# Nanobody substitutions against gas vesicle protein GvpG

The target is gas vesicle protein GvpG from Flavobacterium.

Target sequence: MVKTQLQEVFGKLSPYVKNRVMPVIDILLERAEDLDSMNRKDNVDYYEDELESIMKEVRKIKYIEDQWQIMNAKLKNN

Starting nanobody, numbered sequentially along the chain: AVQLQASGGGFVQPGGSLRLSCAASGFTSPPKAMGWFRQAPGKEREFVSYIILIIENTYYEDSVKGRFTISRDNSKNTVYLQMNSLRAEDTATYYCAASETYSGRSEAYKYWGQGTQVTVSS

Structure prediction before any mutation:
């Protein structure tokens, strides 16, 4: 299930980042639920295009988290 | 250079199990998907299973669903295919492949391993 796997990824986000991207997370989880409910074999082109689009947004969130972790580590070492 | 090394094939009786491994090296950035394909003599290569590497969502060809499991080792660039309840029709050369997209279609896979033979026979 795409939704379940996204919930695992988003559950690992820092509270600071999660709070700032929560509206996007909610939208992505809704899109993932729709994707999980369709018959993939009858809708392969749409399924793969939508999954690529969802994952593009997931990668943006992951980049934000990575930058937050770098910043937080620098502040701690000051 | 990118290399995919498939291993773990062999001879097994019907109902038996095998675990295939695919070790990936040489990627400057991680692939988006990895998968297993198979080809029996005189047949076209067919899809078996693939996994999306960031979210680990998995996909299977209908005839292997419930019998085969694709997984990965996060601490290694390695993907596995656990094959249970093997049947004669599973006999083929199994290839691992990697893609720069999240597609399961063979056309989307740029990198291919050399394959490992699986033979299921009484």
């Amino acid at each position: 299930m795409v939704k379940t796997q996204l919930q695992e990824v988003f559950g690992k986000l820092s509270p600071y980042v999660k709070n700032r991207v929560m509206p996007v997370i909610d939208i992505l989880l809704e899109r993932a639920e729709d994707l999980d409910s369709m018959n993939r074999k009858d809708n392969v082109d749409y399924y793969e295009d939508e999954l690529e689009s969802i994952m593009k947004e997931v990668r943006k969130i992951k980049y934000i988290e990575d930058q937050w972790q770098i910043m937080n580590a620098k502040l701690k070492n000051n | 250079a990118v290399q995919l090394q498939a291993s773990g094939g062999g001879f097994v009786q019907p109902g038996g199990s095998l675990r295939l491994s695919c070790a990936a090296s040489g990627f400057t950035s991680p692939p988006k998907a990895m998968g297993w394909f198979r080809q029996a003599p005189g047949k076209e290569r067919e899809f078996v299973s693939y996994i999306i590497l960031i979210i680990e969502n998995t996909y299977y060809e209908d005839s292997v669903k419930g019998r085969f499991t694709i997984s990965r080792d996060n601490s290694k660039n390695t993907v596995y295919l656990q094959m249970n309840s093997l049947r004669a029709e599973d006999t083929a050369t199994y290839y691992c492949a990697a893609s720069e997209t999240y597609s399961g279609r063979s056309e989307a896979y740029k990198y291919w391993g050399q394959g490992t033979q699986v033979t299921v026979s009484s």

All structures and binding effects here are computed predictions that would need experiments to confirm them.

## Y59E

The starting nanobody is the first reference, and its Tyr59, in CDR2, rests against target Arg40 and Tyr47, hydrogen bonding to the latter. Can you tell me whether Y59E improves or worsens binding?

Result: It worsens predicted binding, and the reference stays. The mutant cannot be placed reliably on the target. Glutamate could in principle pair with Arg40, but that apparently does not replace the aromatic ring's packing and hydrogen bond.

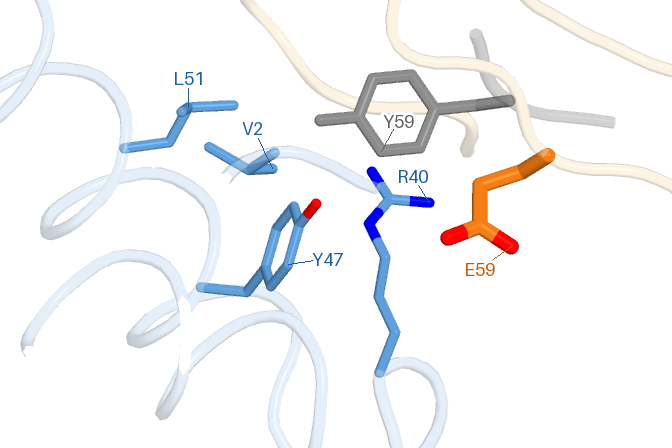
Y59E, with the old side chain in gray, the new one in orange, and target Val2, Arg40, Tyr47 and Leu51 in blue. Only one of the repeated predictions is pictured each time, with dashes for its possible hydrogen bonds; only those that persist from model to model count as bonds in the text.

## N57H and S103G

Binder Asn57, in CDR2, hydrogen bonds to the backbone of target Met1 and Val2 and touches Val2 and Gln5. Binder Ser103, in CDR3, hydrogen bonds to target Glu48. After N57H and S103G, how well does this nanobody bind?

Result: Probably less well than before, so neither substitution is kept. No dependable bound structure emerges. Glycine removes a hydroxyl and histidine may not reproduce asparagine's hydrogen bonds, but their effects cannot be separated.

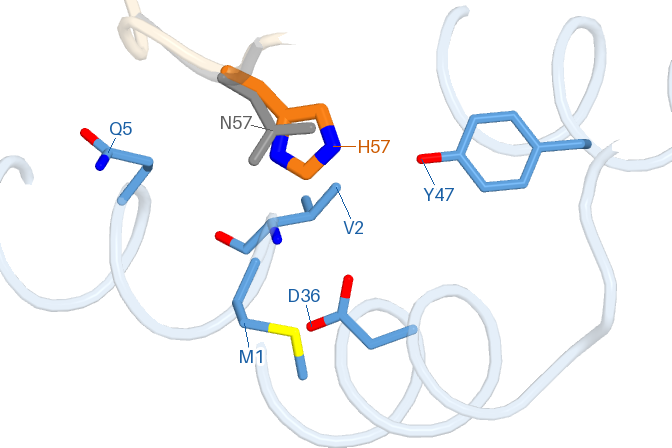
N57H laid onto the reference pose, near target Met1, Val2 and Gln5.

## I54W

Binder Ile54, in CDR2, lies against Met55 and Arg59 on a target helix. Could you say whether I54W is a favourable change for binding?

Result: It is predicted to be neutral, and the reference keeps isoleucine. Tryptophan retains those contacts and also reaches target Val58, while binder Lys32 loses its salt bridge to target Glu52. There seems to be room for a larger hydrophobic group, with the gain and loss perhaps cancelling.

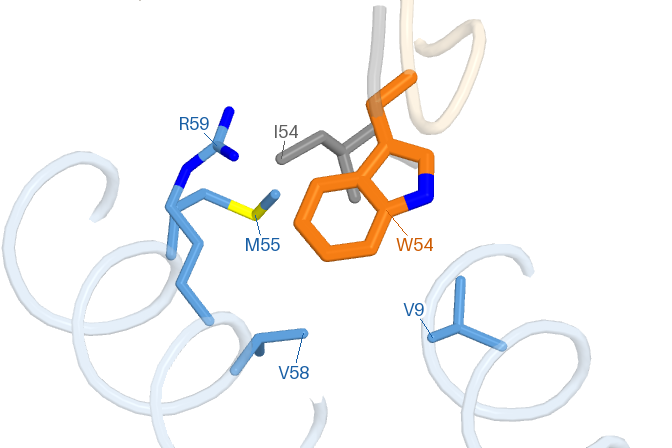
I54W beside target Val9, Met55, Val58 and Arg59.

## R105N

Binder Arg105, in CDR3, forms salt bridges with target Asp45 and Glu48 and leans on Glu48. Is binding lost with R105N?

Result: Yes, predicted binding declines, and arginine stays. The mutant's position on the target is uncertain. Short, neutral asparagine cannot form salt bridges, which probably matters on this acidic stretch of helix.

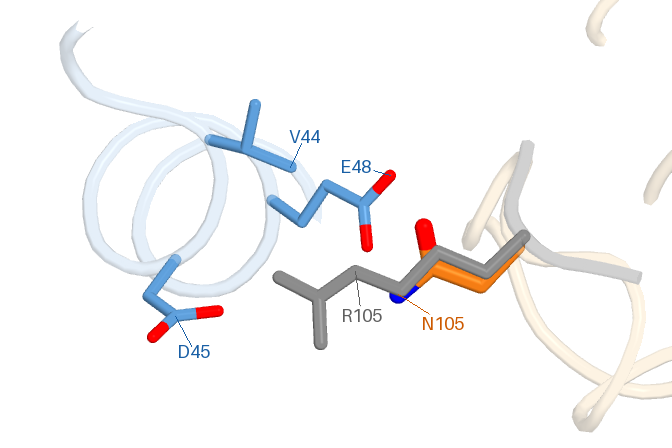
R105N overlaid on the reference pose, with target Val44, Asp45 and Glu48.

## Y50I and Y102R

Binder Tyr50, in CDR2, only grazes target Arg40 and Glu48. Binder Tyr102, in CDR3, covers target Leu51, Glu52 and Met55, hydrogen bonding to Arg59 and, through its backbone, to Glu52. Do Y50I and Y102R improve or worsen binding?

Result: They worsen it in the prediction, and both are dropped. The modelled complex is too uncertain to read. Arginine at 102 may be repelled by target Arg59, although losing either aromatic ring could also contribute.

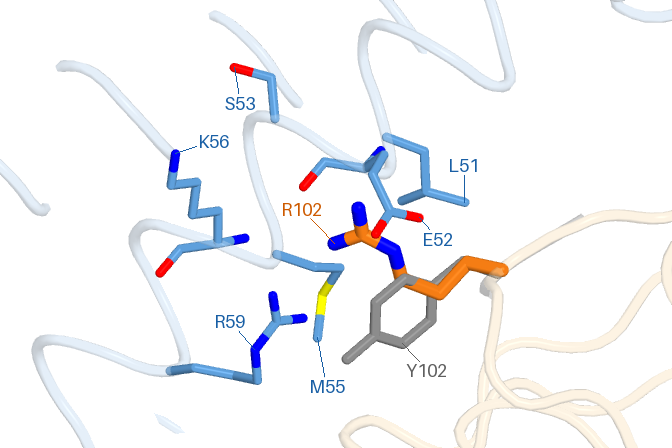
Y102R laid onto the reference pose, with target Leu51, Glu52, Met55 and Arg59.

## Y59G

Binder Tyr59 sets its ring against target Arg40 and Tyr47 and hydrogen bonds to Tyr47. After Y59G, how well does the nanobody bind?

Result: Probably less well than the reference, which is retained. No convincing binding arrangement is found. With both glycine and glutamate falling short, the likely common cause is the missing tyrosine side chain.

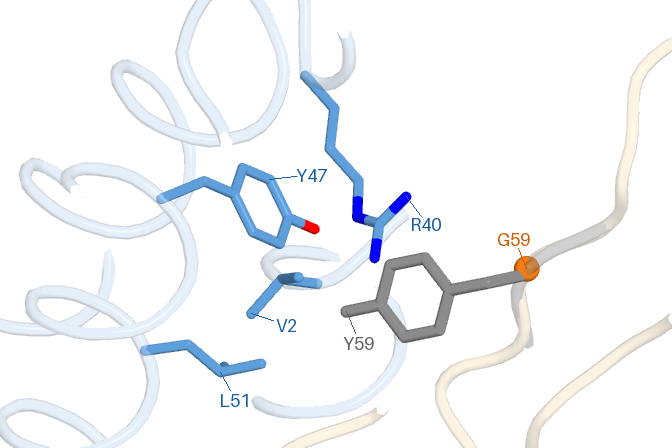
Y59G superimposed on the reference pose, near target Arg40, Tyr47 and Leu51.

## R105Y

Binder Arg105 pairs its positive charge with target Asp45 and Glu48. Could you say whether R105Y is a favourable change?

Result: No, it is computed to be unfavourable, and arginine remains. The new contacts cannot be assigned with confidence. Tyrosine is much larger than asparagine yet also falls short, suggesting that this site needs positive charge more than bulk.

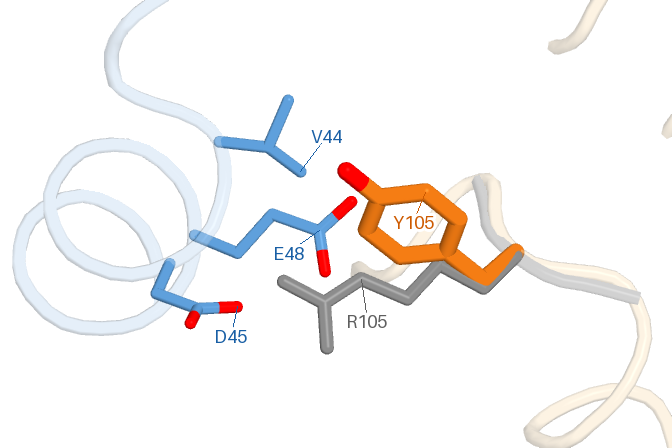
R105Y laid onto the reference pose, beside target Val44, Asp45 and Glu48.

## I55G and R105N

Binder Ile55, in CDR2, nestles among target Gln5, Leu6, Val9 and Met55, while binder Arg105 bridges to target Asp45 and Glu48. Is binding lost with I55G and R105N?

Result: Yes, it is expected to decline, so the reference holds. The mutant has no well-defined placement. Glycine gives up hydrophobic packing, but R105N is already unfavourable alone, so the cost of I55G itself is unknown.

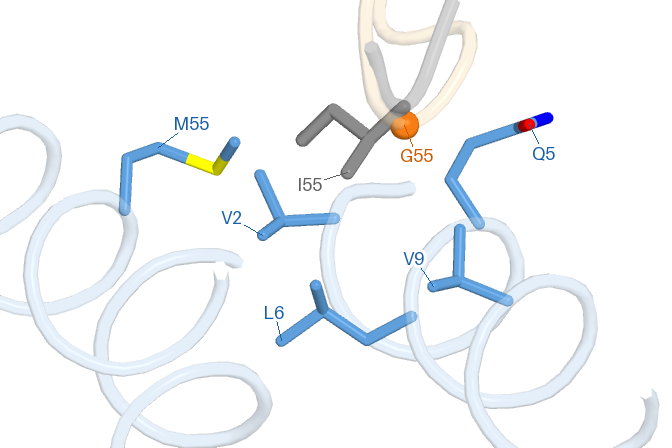
I55G overlaid on the reference pose, among target Gln5, Leu6, Val9 and Met55.

## I54G

Binder Ile54 touches target Met55 and Arg59. Can you tell me whether I54G improves or worsens binding?

Result: It worsens modelled binding and is not kept. How the mutant would sit is unclear. Since tryptophan is tolerated here, the position probably needs a hydrophobic side chain to cover the target's methionine and the nonpolar stem of its arginine.

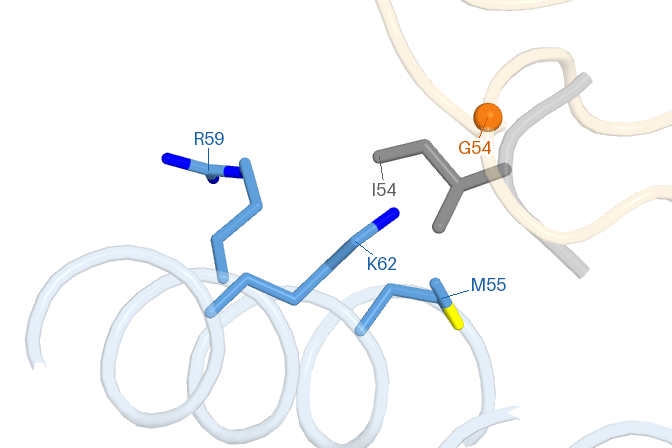
I54G with target Met55, Arg59 and Lys62.

## Y50E and N57L

Binder Tyr50 lightly brushes target Arg40 and Glu48, and binder Asn57 hydrogen bonds to the backbone of target Met1 and Val2. After Y50E and N57L, how well does the nanobody bind?

Result: Probably less well than before, and the reference is unchanged. There is no trustworthy complex to inspect. Glutamate brings a like charge near target Glu48, and leucine's side chain cannot hydrogen bond; either could be responsible.

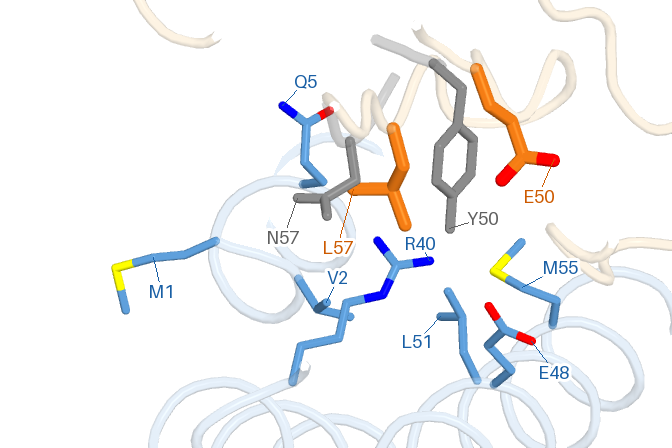
N57L and Y50E with target Met1, Val2, Gln5, Arg40 and Glu48.

## Y102D

Binder Tyr102 lies across target Leu51, Glu52 and Met55 and hydrogen bonds to Arg59. Could you say whether Y102D is a favourable change?

Result: Yes, it is predicted to be favourable, and this mutant becomes the reference. Asp102 forms a salt bridge with target Arg59, still touches Glu52 and Met55, and keeps a backbone hydrogen bond to Glu52. The charge pairing appears to outweigh both the nearby negative charge of Glu52 and some lost packing, including binder Ile54 on target Met55 and binder Ile55 on target Gln5. That also fits the poorer showing of the mutant containing Y102R.

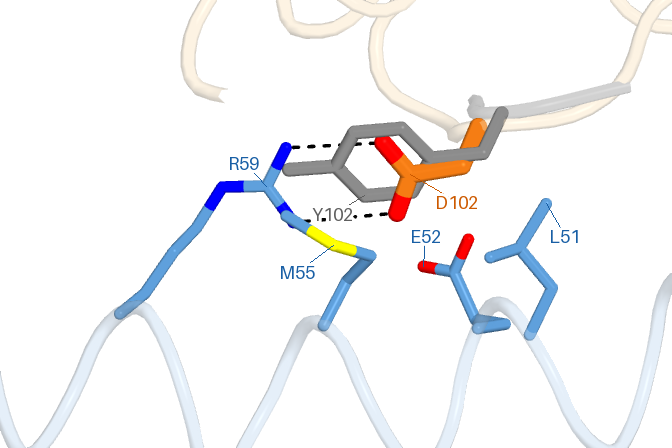
Y102D beside target Leu51, Glu52, Met55 and Arg59.

## N57Y

In the new reference, binder Asn57 rests on target Val2 and Gln5. Is binding lost with N57Y?

Result: No, a large gain is predicted, and Tyr57 joins Asp102 in the reference. Tyr57 contacts target Met1, Val2 and Leu51 and hydrogen bonds to Tyr47. A long ring tipped with a hydroxyl seems well suited to spanning the target's N-terminus and the neighbouring helix.

Other contacts shift too. Binder Tyr50 gains a hydrogen bond to target Glu48 and contact with Leu51, and binder Ile52 reaches target Met55. Binder Tyr59 loses its hydrogen bond to target Tyr47, while binder Asp102 loses both its backbone bond to target Glu52 and its close approach to that charge.

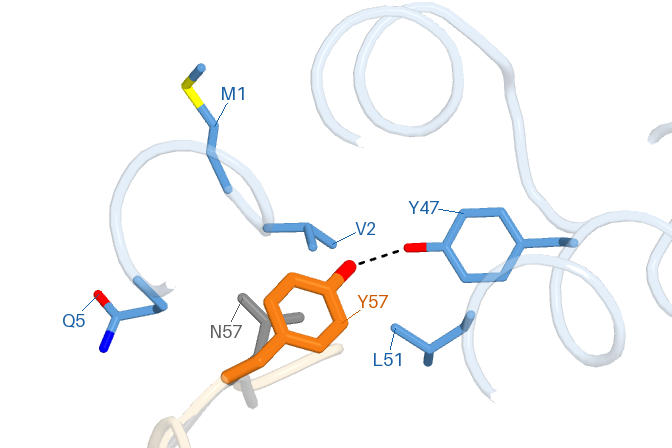
N57Y among target Met1, Val2, Gln5, Tyr47 and Leu51.

## E56S and S103I

Binder Glu56, in CDR2, makes a backbone hydrogen bond to target Gln5, and binder Ser103 now only skims target Glu48 and Glu52. Do E56S and S103I improve or worsen binding?

Result: They greatly worsen predicted binding, and neither is carried forward. Ser56 hardly reaches Gln5, and Ile103 presses against Glu48. Binder Tyr50 and Tyr57 gain hydrogen bonds to target Arg40, but Tyr50 loses its bond to Glu48 and its contact with target Leu51, and binder Ile55 loses a backbone bond to Gln5. A bulky nonpolar group among acidic residues may displace the interface, though E56S could share the blame.

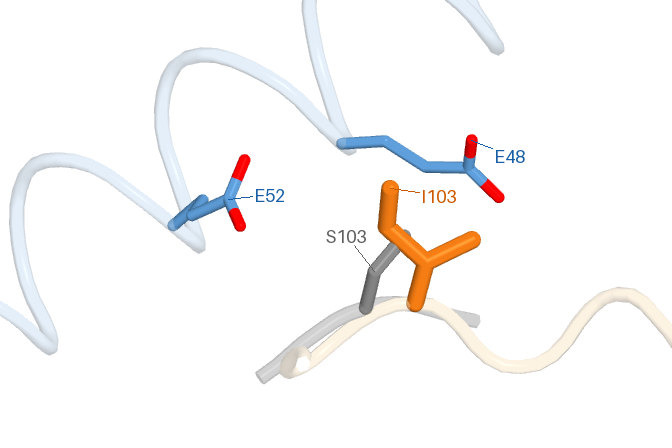
S103I next to target Glu48 and Glu52.

## K32Y and I54L

Binder Lys32, in CDR1, sits against target Arg59, bringing positive charges together. Binder Ile54 now touches target Arg59 and Lys62. After K32Y and I54L, how well does the nanobody bind?

Result: Probably better than before, and both substitutions enter the reference. Tyr32 keeps the Arg59 contact without the like charge, and Leu54 reaches target Met55 as well as Arg59 and Lys62. Binder Ser103 also gains a hydrogen bond to target Glu52. Reduced repulsion and better hydrophobic fit are both plausible, and neither substitution can be credited alone.

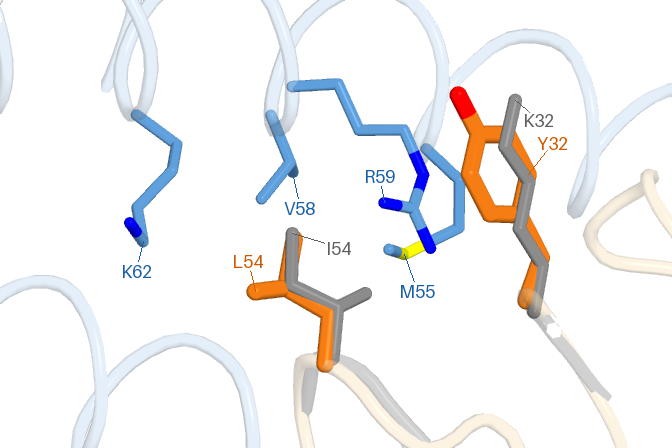
I54L and K32Y with target Met55, Val58, Arg59 and Lys62.

## Y57K

Binder Tyr57 fits against target Met1, Val2 and Leu51 and hydrogen bonds to Tyr47. Could you say whether Y57K is a favourable change?

Result: No, it is predicted to be strongly unfavourable, and tyrosine stays. The mutant cannot be positioned with any certainty. A flexible, charged lysine is probably a poor match for these largely nonpolar neighbours.

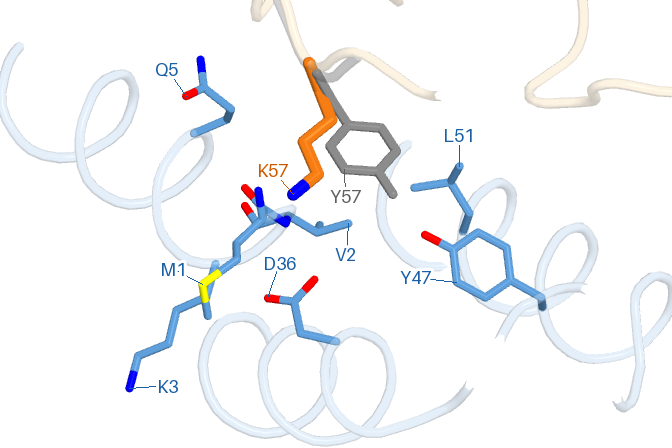
Y57K laid onto the reference pose, near target Met1, Val2, Tyr47 and Leu51.

## Y57V

Binder Tyr57 links target Met1 and Val2 with Tyr47 and Leu51. Is binding lost with Y57V?

Result: Yes, computed binding declines, and the reference stands. Val57 touches only target Val2 and Gln5. Binder Tyr59 regains its hydrogen bond to target Tyr47 and settles against Tyr47 and Leu51, but binder Ile55 and Glu56 lose their backbone bonds to Gln5, and Ile55 its packing there. Valine is nonpolar but apparently too short to span the site, and it lacks the hydroxyl.

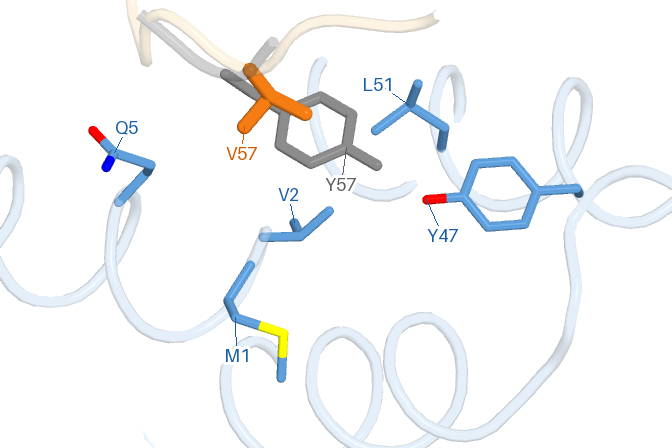
Y57V with target Met1, Val2, Gln5, Tyr47 and Leu51.

## K32Y, I54L, N57Y and Y102D together

The best design of the series carries these four substitutions. It is predicted to bind far better than the starting nanobody, and its interface is modelled with confidence.

Final sequence: AVQLQASGGGFVQPGGSLRLSCAASGFTSPPYAMGWFRQAPGKEREFVSYIILLIEYTYYEDSVKGRFTISRDNSKNTVYLQMNSLRAEDTATYYCAASETDSGRSEAYKYWGQGTQVTVSS

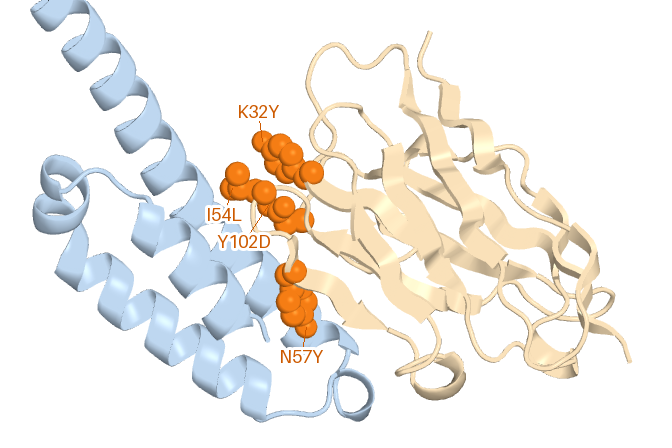
The whole final complex, with the target in pale blue, the binder in pale orange and the side chains that differ from the start as orange spheres.

## What does this target want from a binder?

The predictions favour aromatic and hydrophobic CDR2 side chains over the target's nonpolar surface. Tyrosine at binder position 57 has the clearest support, reaching target Met1, Val2, Tyr47 and Leu51. Binder position 59 also prefers tyrosine, and 54 a substantial hydrophobic residue near target Met55. Binder Tyr50, Ile52 and Ile55 extend this packing, though none is tested alone.

Around that patch, the predictions favour complementary charges: aspartate at binder 102 for target Arg59, and arginine at binder 105, which in the final model pairs with target Asp45, Asp49 and Glu52. Framework Asp62 adds an untested salt bridge to target Lys41. Paired substitutions hint that binder 32 suits an uncharged ring and binder 103 a small polar residue.

They disfavour glycine at binder 54 or 59, glutamate at 59, lysine or valine in place of Tyr57, and neutral replacements for Arg105. Less certainly, they argue against positive charge beside target Arg59, and against acidic or bulky aliphatic side chains beside target Glu48.